The target is a redox-active disulfide protein from Geobacteraceae.

Target sequence: MKIEVLGTGCVDCITLYENTKKALAESGKQGEVLKVVEISSMLKYGITSLPALVIDGQLTCSGKLLSVAEIKGMI

Starting nanobody, numbered sequentially along the chain: QVQLQESGGGLVQAGGSLRLSCAASGSDFIIDAFGWYRQAPGKEREQVAGIYSGGRLDYADSVKGRFTISRDNDTVYLQMNSLKPEDTAVYYCAAIARLRYRRGREDLYWGQGTQVTVSS

Predicted structure:
Amino acid sequence: MKIEVLGTGCVDCITLYENTKKALAESGKQGEVLKVVEISSMLKYGITSLPALVIDGQLTCSGKLLSVAEIKGMI
Amino acid sequence: QVQLQESGGGLVQAGGSLRLSCAASGSDFIIDAFGWYRQAPGKEREQVAGIYSGGRLDYADSVKGRFTISRDNDTVYLQMNSLKPEDTAVYYCAAIARLRYRRGREDLYWGQGTQVTVSS
């Protein structure tokens, strides 16, 4: 699975990226977590607020922070 | 709130140059990234260039070597050289910004756009 964490470096952006890495590791599933900073990616997914989480090309969250447990429930 | 205002568009002959500017204004904000986008008639809005924290630059392949993005504080510029008719579009400034009292989140802001027309 491919997970994109959209954010440029805001506090919640950094925290979401770390929470997502931990959720994937704890799930035991194979995949990768990418940190995405480009404005073009926001346009691609129709996002106006960061951080955002995209799982296998599907926007699942924008403009808020998810816990490790919440992310595990989505993957 | 952050407002973005573009300037510098206009009509130019092929081979000519234009310099676009975009100034961010508002209270108590930090710009984490700027970008230039364009939309030609009948086409989707596409990235032209981006400038990110840490100084990283990004360019569309179609403009590499001809366009240069730069930033001075809360103003971003696009120097456009060797212009071609296919560069004709509305050019939009974009910014990712934080407000001081937000819980560490960022928002995407857009300018109103400036027309660039390159005649053959």

Every effect described here rests on a computed assessment of a predicted interface, so neither structures nor outcomes are measured.

## Step 1: D32Q+E106R

Problem: Binder Asp32 only grazes target Thr8, while Glu106, in the CDR3 loop, hydrogen-bonds to target Thr8 and Leu50 and rests against Cys10. What does D32Q+E106R do?

Solution: Predicted binding is reduced, so the starting design remains the template for further mutations. No reliable bound arrangement emerges. Losing the well-connected glutamate is the likelier cause, though the two mutations are not separated.

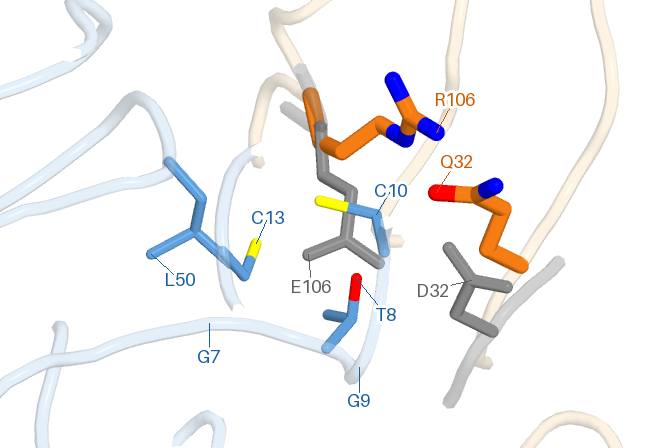
E106R and D32Q near target Thr8, Cys10 and Leu50, with old side chains gray, new ones orange and target residues blue. In every panel, a dashed line is a polar contact in that particular model; some don't hold up in repeat predictions, and the text doesn't count them.

## Step 2: D58T

Problem: Binder Asp58, in CDR2, sits at the edge of contact with target Glu38, another acid. Does removing its charge with D58T matter?

Solution: Predicted binding is essentially unchanged, and the template stays. The threonine makes no consistent contact, which suggests a peripheral position.

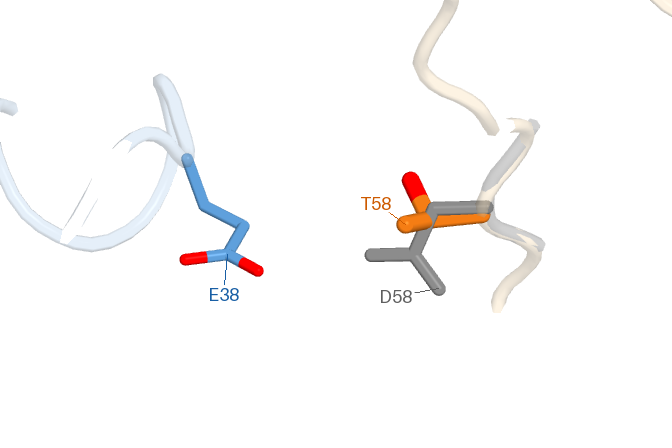
D58T beside target Glu38.

## Step 3: S53P+I96V

Problem: Binder Ser53 in CDR2 has no lasting contact, whereas Ile96 in CDR3 lies against target Thr8, Ile39, Met42 and Leu50. How does S53P+I96V fare?

Solution: It comes out ahead in the prediction and becomes the template. Binder Pro53 meets target Thr8, Val96 keeps Thr8 and Ile39, and binder Ala33 now touches both. Proline may steady its loop while the smaller valine lets neighbors settle closer, but neither can be credited alone.

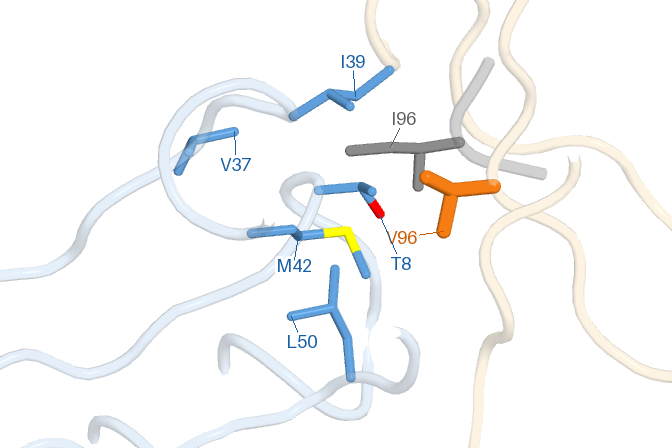
I96V among target Thr8, Ile39, Met42 and Leu50.

## Step 4: L99S+G104D

Problem: In the binder's CDR3, Leu99 has no regular partner, and the Gly104 backbone hydrogen-bonds to target Asp12. What follows from L99S+G104D?

Solution: The pair underperforms in silico. Binder Ser99 stays out of contact. Asp104 bonds backbone to backbone with target Asp12 but brings two negative charges together, a plausible cost.

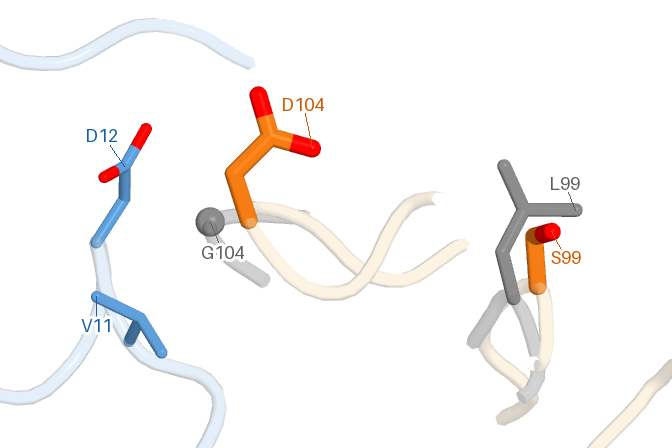
G104D and L99S with target Val11 and Asp12, the old binder overlaid on the new pose.

## Step 5: G104D

Problem: The template still has Gly104 bonded to target Asp12. What does G104D do by itself?

Solution: It is expected to reduce affinity, even with binder Leu99 intact. The new aspartate again makes a backbone bond to target Asp12 and sits near its charge. Repulsion may contribute, as may the difficulty of fitting a polar side chain here.

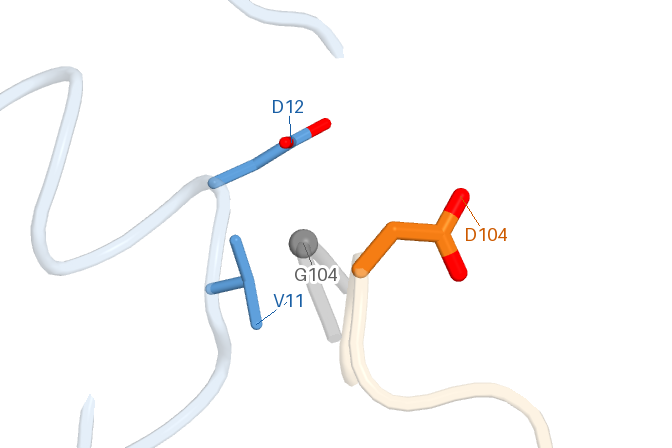
G104D near target Val11 and Asp12, the old binder overlaid on the new pose.

## Step 6: R56P

Problem: Binder Arg56, in CDR2, leans on target Val37 and hydrogen-bonds to its backbone. What is the effect of R56P?

Solution: The mutant comes out behind in the prediction. Binder Pro56 has no stable contact with the target, probably because proline lacks arginine's reach and cannot donate a hydrogen bond.

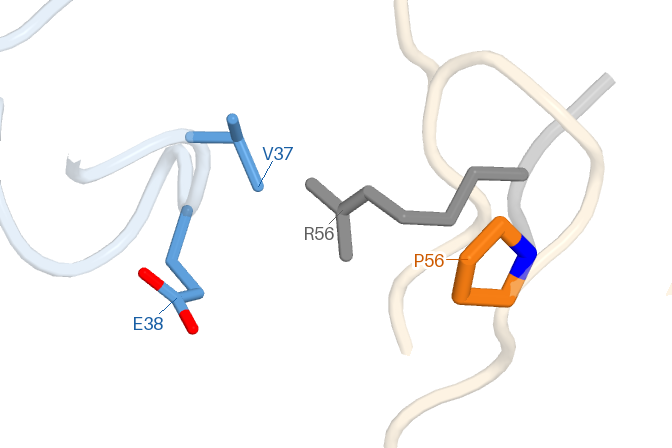
R56P with target Val37 and Glu38.

## Step 7: G35L+V96F

Problem: Binder Gly35 in CDR1 scarcely reaches target Ile39, and Val96 touches Thr8 and Ile39 of the target. How does the added bulk of G35L+V96F play out?

Solution: It runs about level in silico and is not kept. Both new side chains contact target Ile39, and the phenylalanine also spans Thr8 and Leu50. Binder Tyr52, however, loses its hydrogen bond to target Ile39, so gains and losses may cancel.

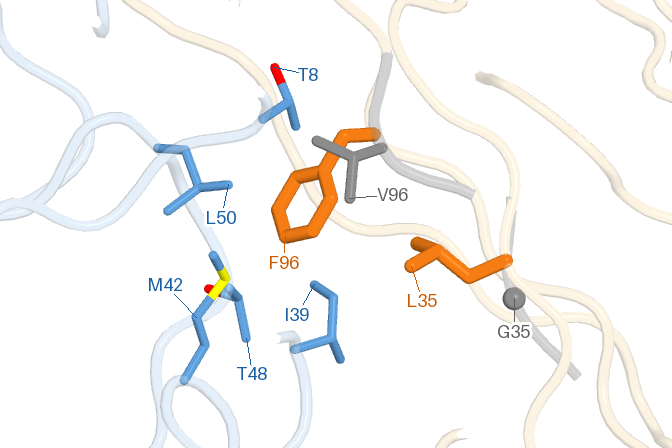
V96F and G35L around target Thr8, Ile39, Met42 and Leu50.

## Step 8: G104S

Problem: Binder Gly104 holds target Asp12 through its backbone. What happens when G104S adds a small, uncharged, polar side chain?

Solution: Predicted binding is reduced. The serine only brushes target Cys10, Asp12, Leu50 and Pro51, and the hydrogen bond is gone. Charge is therefore unlikely to be the whole explanation at this position; local fit probably matters too.

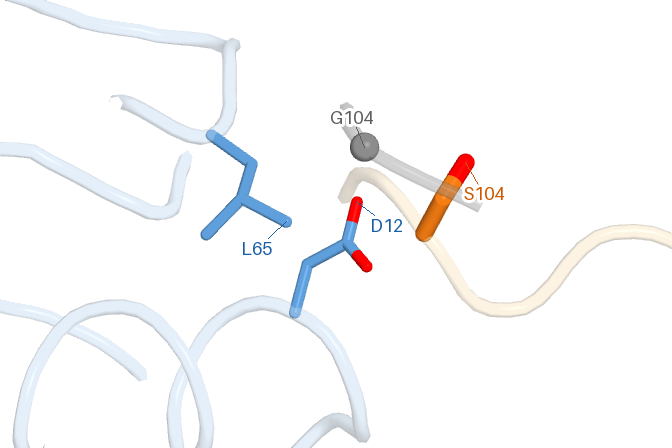
G104S near target Asp12 and Leu65.

## Step 9: F34Y+E106I+D107N

Problem: Binder Phe34 lightly touches target Ile39. In CDR3, Glu106 hydrogen-bonds to target Thr8 and Leu50, and Asp107 to target Ser49. Where does F34Y+E106I+D107N land?

Solution: It comes out far behind in the prediction, and the binder cannot be placed with confidence. Isoleucine cannot make glutamate's side-chain hydrogen bonds, so E106I is a reasonable suspect, but no modelled contacts confirm this.

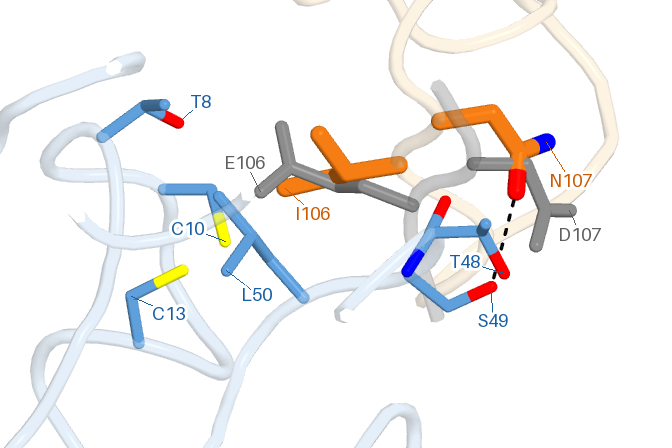
E106I and D107N with target Thr8, Cys10, Ser49 and Leu50.

## Step 10: D107S+L108K

Problem: Binder Asp107 bonds to target Ser49. Its neighbor Leu108 lies against target Met42 and Thr48 and pairs with the Thr48 backbone. What does D107S+L108K bring?

Solution: It is expected to reduce affinity greatly. No dependable complex is predicted. Putting a charged lysine where leucine covers a methionine could be costly, though the serine may share the blame.

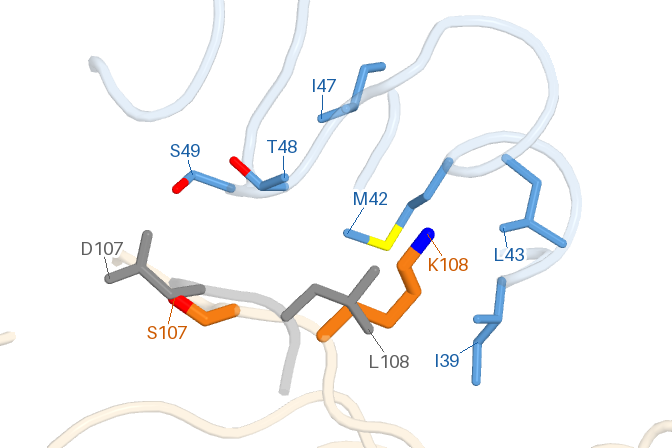
L108K and D107S near target Met42, Thr48 and Ser49.

## Step 11: G104Q+D107R+L108F

Problem: Binder Gly104, Asp107 and Leu108 hydrogen-bond to target Asp12, Ser49 and Thr48, respectively. What if G104Q+D107R+L108F enlarges all three?

Solution: The design underperforms badly in silico, and its position on the target is uncertain. This stretch of CDR3 normally lies close enough for backbone bonds, so it may lack room for so much bulk.

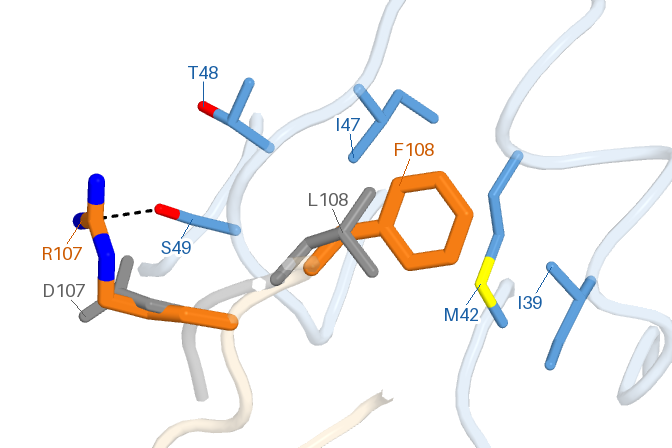
L108F and D107R beside target Ile39, Met42, Thr48 and Ser49.

## Step 12: A33M+F34L+L108G

Problem: In the binder's CDR1, Ala33 touches target Thr8 and Ile39, and Phe34 skims the latter. Binder Leu108 covers target Met42 and Thr48. How does A33M+F34L+L108G compare?

Solution: Predicted binding is reduced. Binder Met33 contacts target Ile39, while Leu34 has no regular partner. Gly108 keeps the backbone bond to target Thr48 but loses leucine's packing. That loss may matter, as may binder Tyr52 releasing target Ile39.

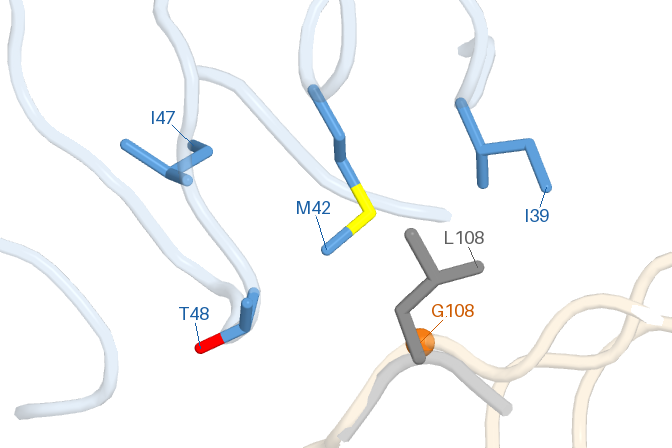
L108G with target Ile39, Met42, Ile47 and Thr48.

## Step 13: Y52V+R56F+D107S

Problem: Binder Tyr52 rests on target Glu38 and Ile39 and bonds to the Ile39 backbone. Binder Arg56 and Asp107 bond to target Val37 and Ser49. What comes of Y52V+R56F+D107S?

Solution: A large drop in affinity is predicted, with no trustworthy pose to inspect. Valine and phenylalanine side chains cannot hydrogen-bond, so CDR2 plausibly loses its polar hold, although D107S may also contribute.

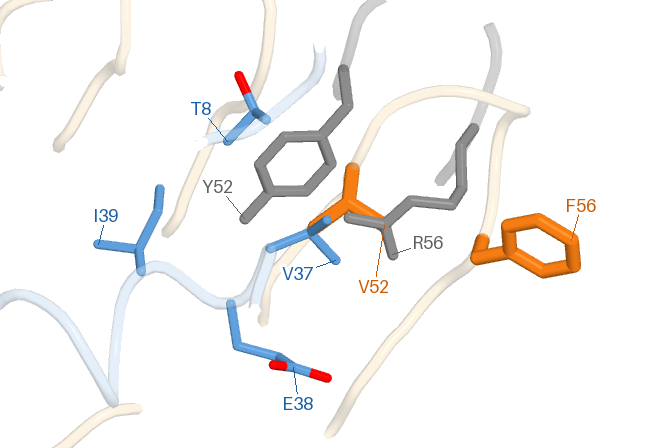
Y52V and R56F near target Val37, Glu38 and Ile39.

## Step 14: Y52H+P53G+E106S

Problem: Binder Tyr52 engages target Glu38 and Ile39, Pro53 touches target Thr8, and Glu106 reaches target Thr8, Cys10 and Leu50. What does Y52H+P53G+E106S do?

Solution: It falls behind the template in the prediction. The histidine keeps only target Glu38, and the glycine loses contact. The serine preserves the backbone bond to target Leu50 but not the bond to Thr8. Each shorter residue gives something up, so the cost may be shared.

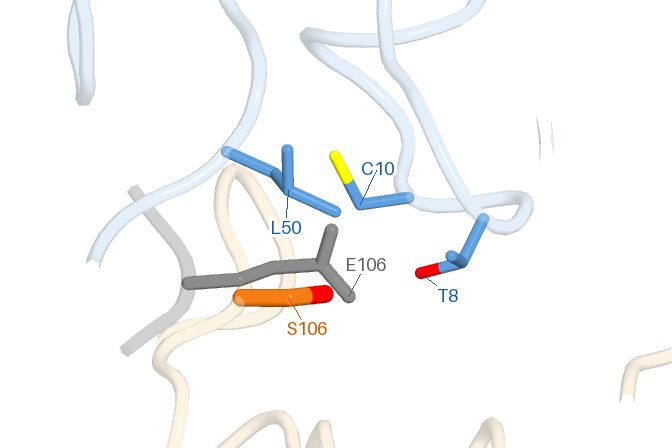
E106S beside target Thr8, Cys10 and Leu50.

## Step 15: G35V+V96S

Problem: Binder Gly35 is just within reach of target Ile39, and Val96 sits against target Thr8 and Ile39. How does G35V+V96S turn out?

Solution: Predicted binding is sharply reduced. Binder Val35 meets target Ile39 and Ser96 hydrogen-bonds to target Thr8, but framework Tyr37 loses its packing with target Ile39 and its bond to Ser40. Since isoleucine, valine and phenylalanine are all accommodated at binder position 96, a polar residue probably suits this greasy patch poorly. Val35 could also be disturbing Tyr37.

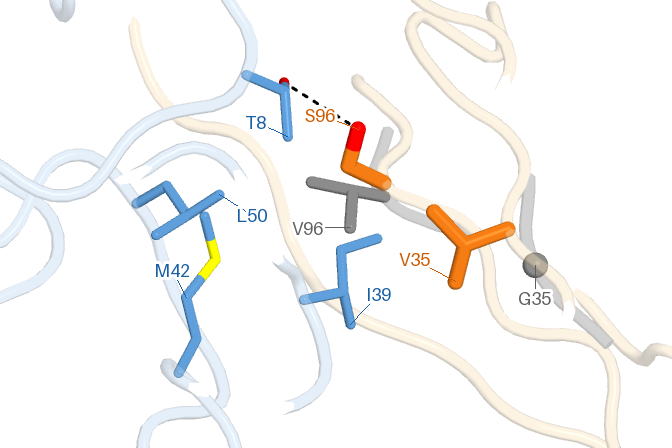
V96S and G35V among target Thr8, Ile39, Met42 and Leu50.

## Step 16: I31V+G104A+D107N

Problem: Binder Ile31 in CDR1 makes no persistent contact, while Gly104 and Asp107 bond to target Asp12 and Ser49. What is the result of I31V+G104A+D107N?

Solution: It outperforms the template in silico and replaces it. Binder Val31 stays out of contact, Ala104 pairs with the backbone of target Asp12, and Asn107 retains the bond to target Ser49. Binder Arg56 trades target Val37's backbone for a salt bridge with Glu38. A small methyl group may fit where aspartate and serine do not, but no single mutation can claim the gain.

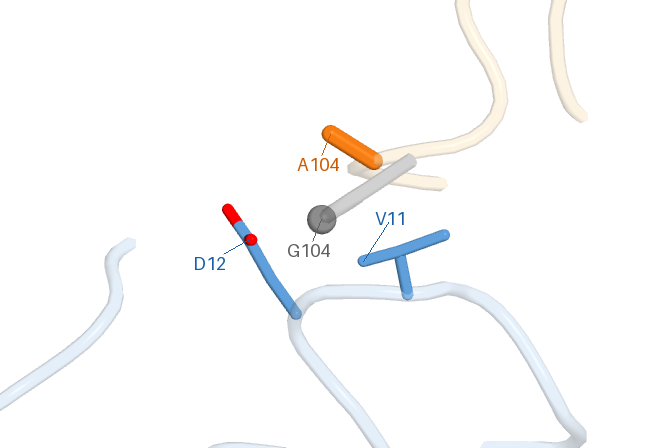
G104A with target Val11 and Asp12, the old binder overlaid on the new pose.

## Step 17: R103P

Problem: Binder Arg103, in CDR3, shares a backbone hydrogen bond with target Val11. What does R103P change?

Solution: Predicted binding is about the same, and the mutation is not carried forward. Proline keeps the bond, suggesting that the main chain does the work at this position.

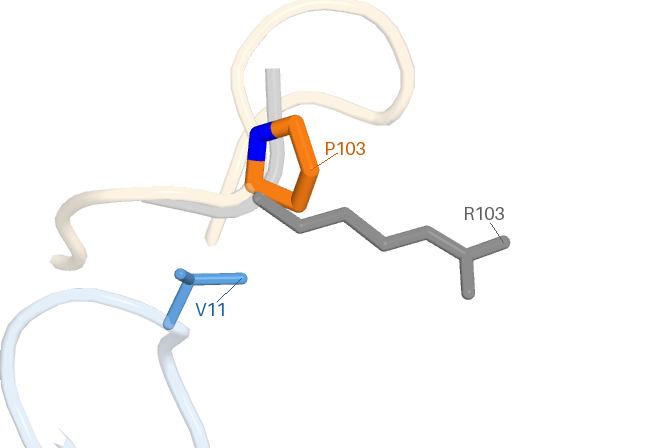
R103P beside target Val11.

## Step 18: D58T

Problem: Binder Asp58 is still in marginal contact with target Glu38. How does D58T fare on the present template?

Solution: This time it is expected to enhance affinity, and it is kept. The threonine again has no consistent partner, and binder Val96 loses touch with target Leu50. Removing an acid near target Glu38 may help, but the contacts do not explain the difference from step 2.

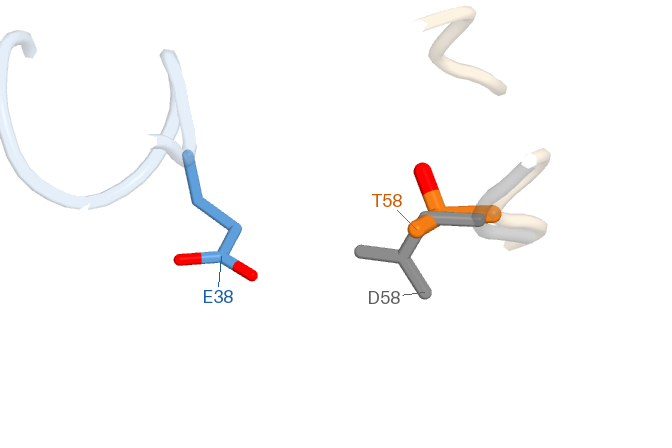
D58T near target Glu38.

## The resulting design

The best design carries I31V+S53P+D58T+I96V+G104A+D107N, from steps 3, 16 and 18. It comes out far ahead of the start in the prediction, with a confidently modelled interface.

Final sequence: QVQLQESGGGLVQAGGSLRLSCAASGSDFIVDAFGWYRQAPGKEREQVAGIYPGGRLTYADSVKGRFTISRDNDTVYLQMNSLKPEDTAVYYCAAVARLRYRRARENLYWGQGTQVTVSS

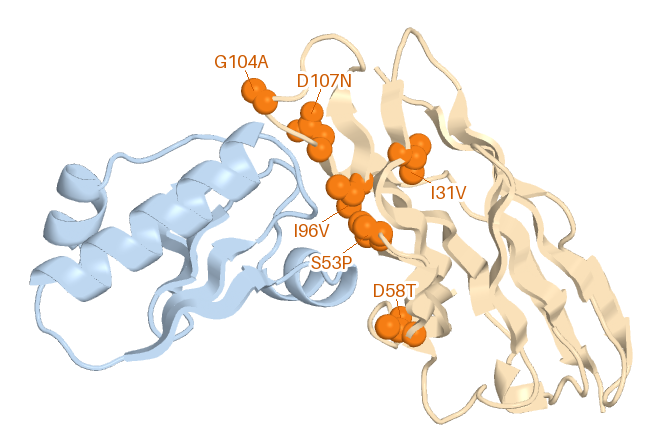
The whole final complex, with the target pale blue, the binder pale orange and side chains that differ from the start as orange spheres.

## What this target wants

The predictions favor nonpolar cover for the target's helical Ile39, Met42 and Leu43, supplied by binder Tyr37, Ala94, Val96, Leu108 and Trp110. Position 96 appears to need hydrophobic character more than a particular size, and every design replacing Leu108 falls behind, although always alongside other mutations.

They also favor a CDR3 lying close along the target, with backbone bonds from binder positions 103, 104, 106 and 108 to target Val11, Asp12, Leu50 and Thr48. Glycine or alanine suits position 104, glutamate at 106 reaches target Thr8, and aspartate or asparagine at 107 bonds to target Ser49. In CDR2, tyrosine at 52 and arginine at 56 provide the reach and polar groups for target Val37 through Ile39.

The clearest predicted liabilities in the binder are aspartate or serine at 104 and proline at 56, each tested alone. The combined mutations further argue against a polar residue at 96, replacing Tyr52 or Glu106, and enlarging several residues where CDR3 meets the target's backbone.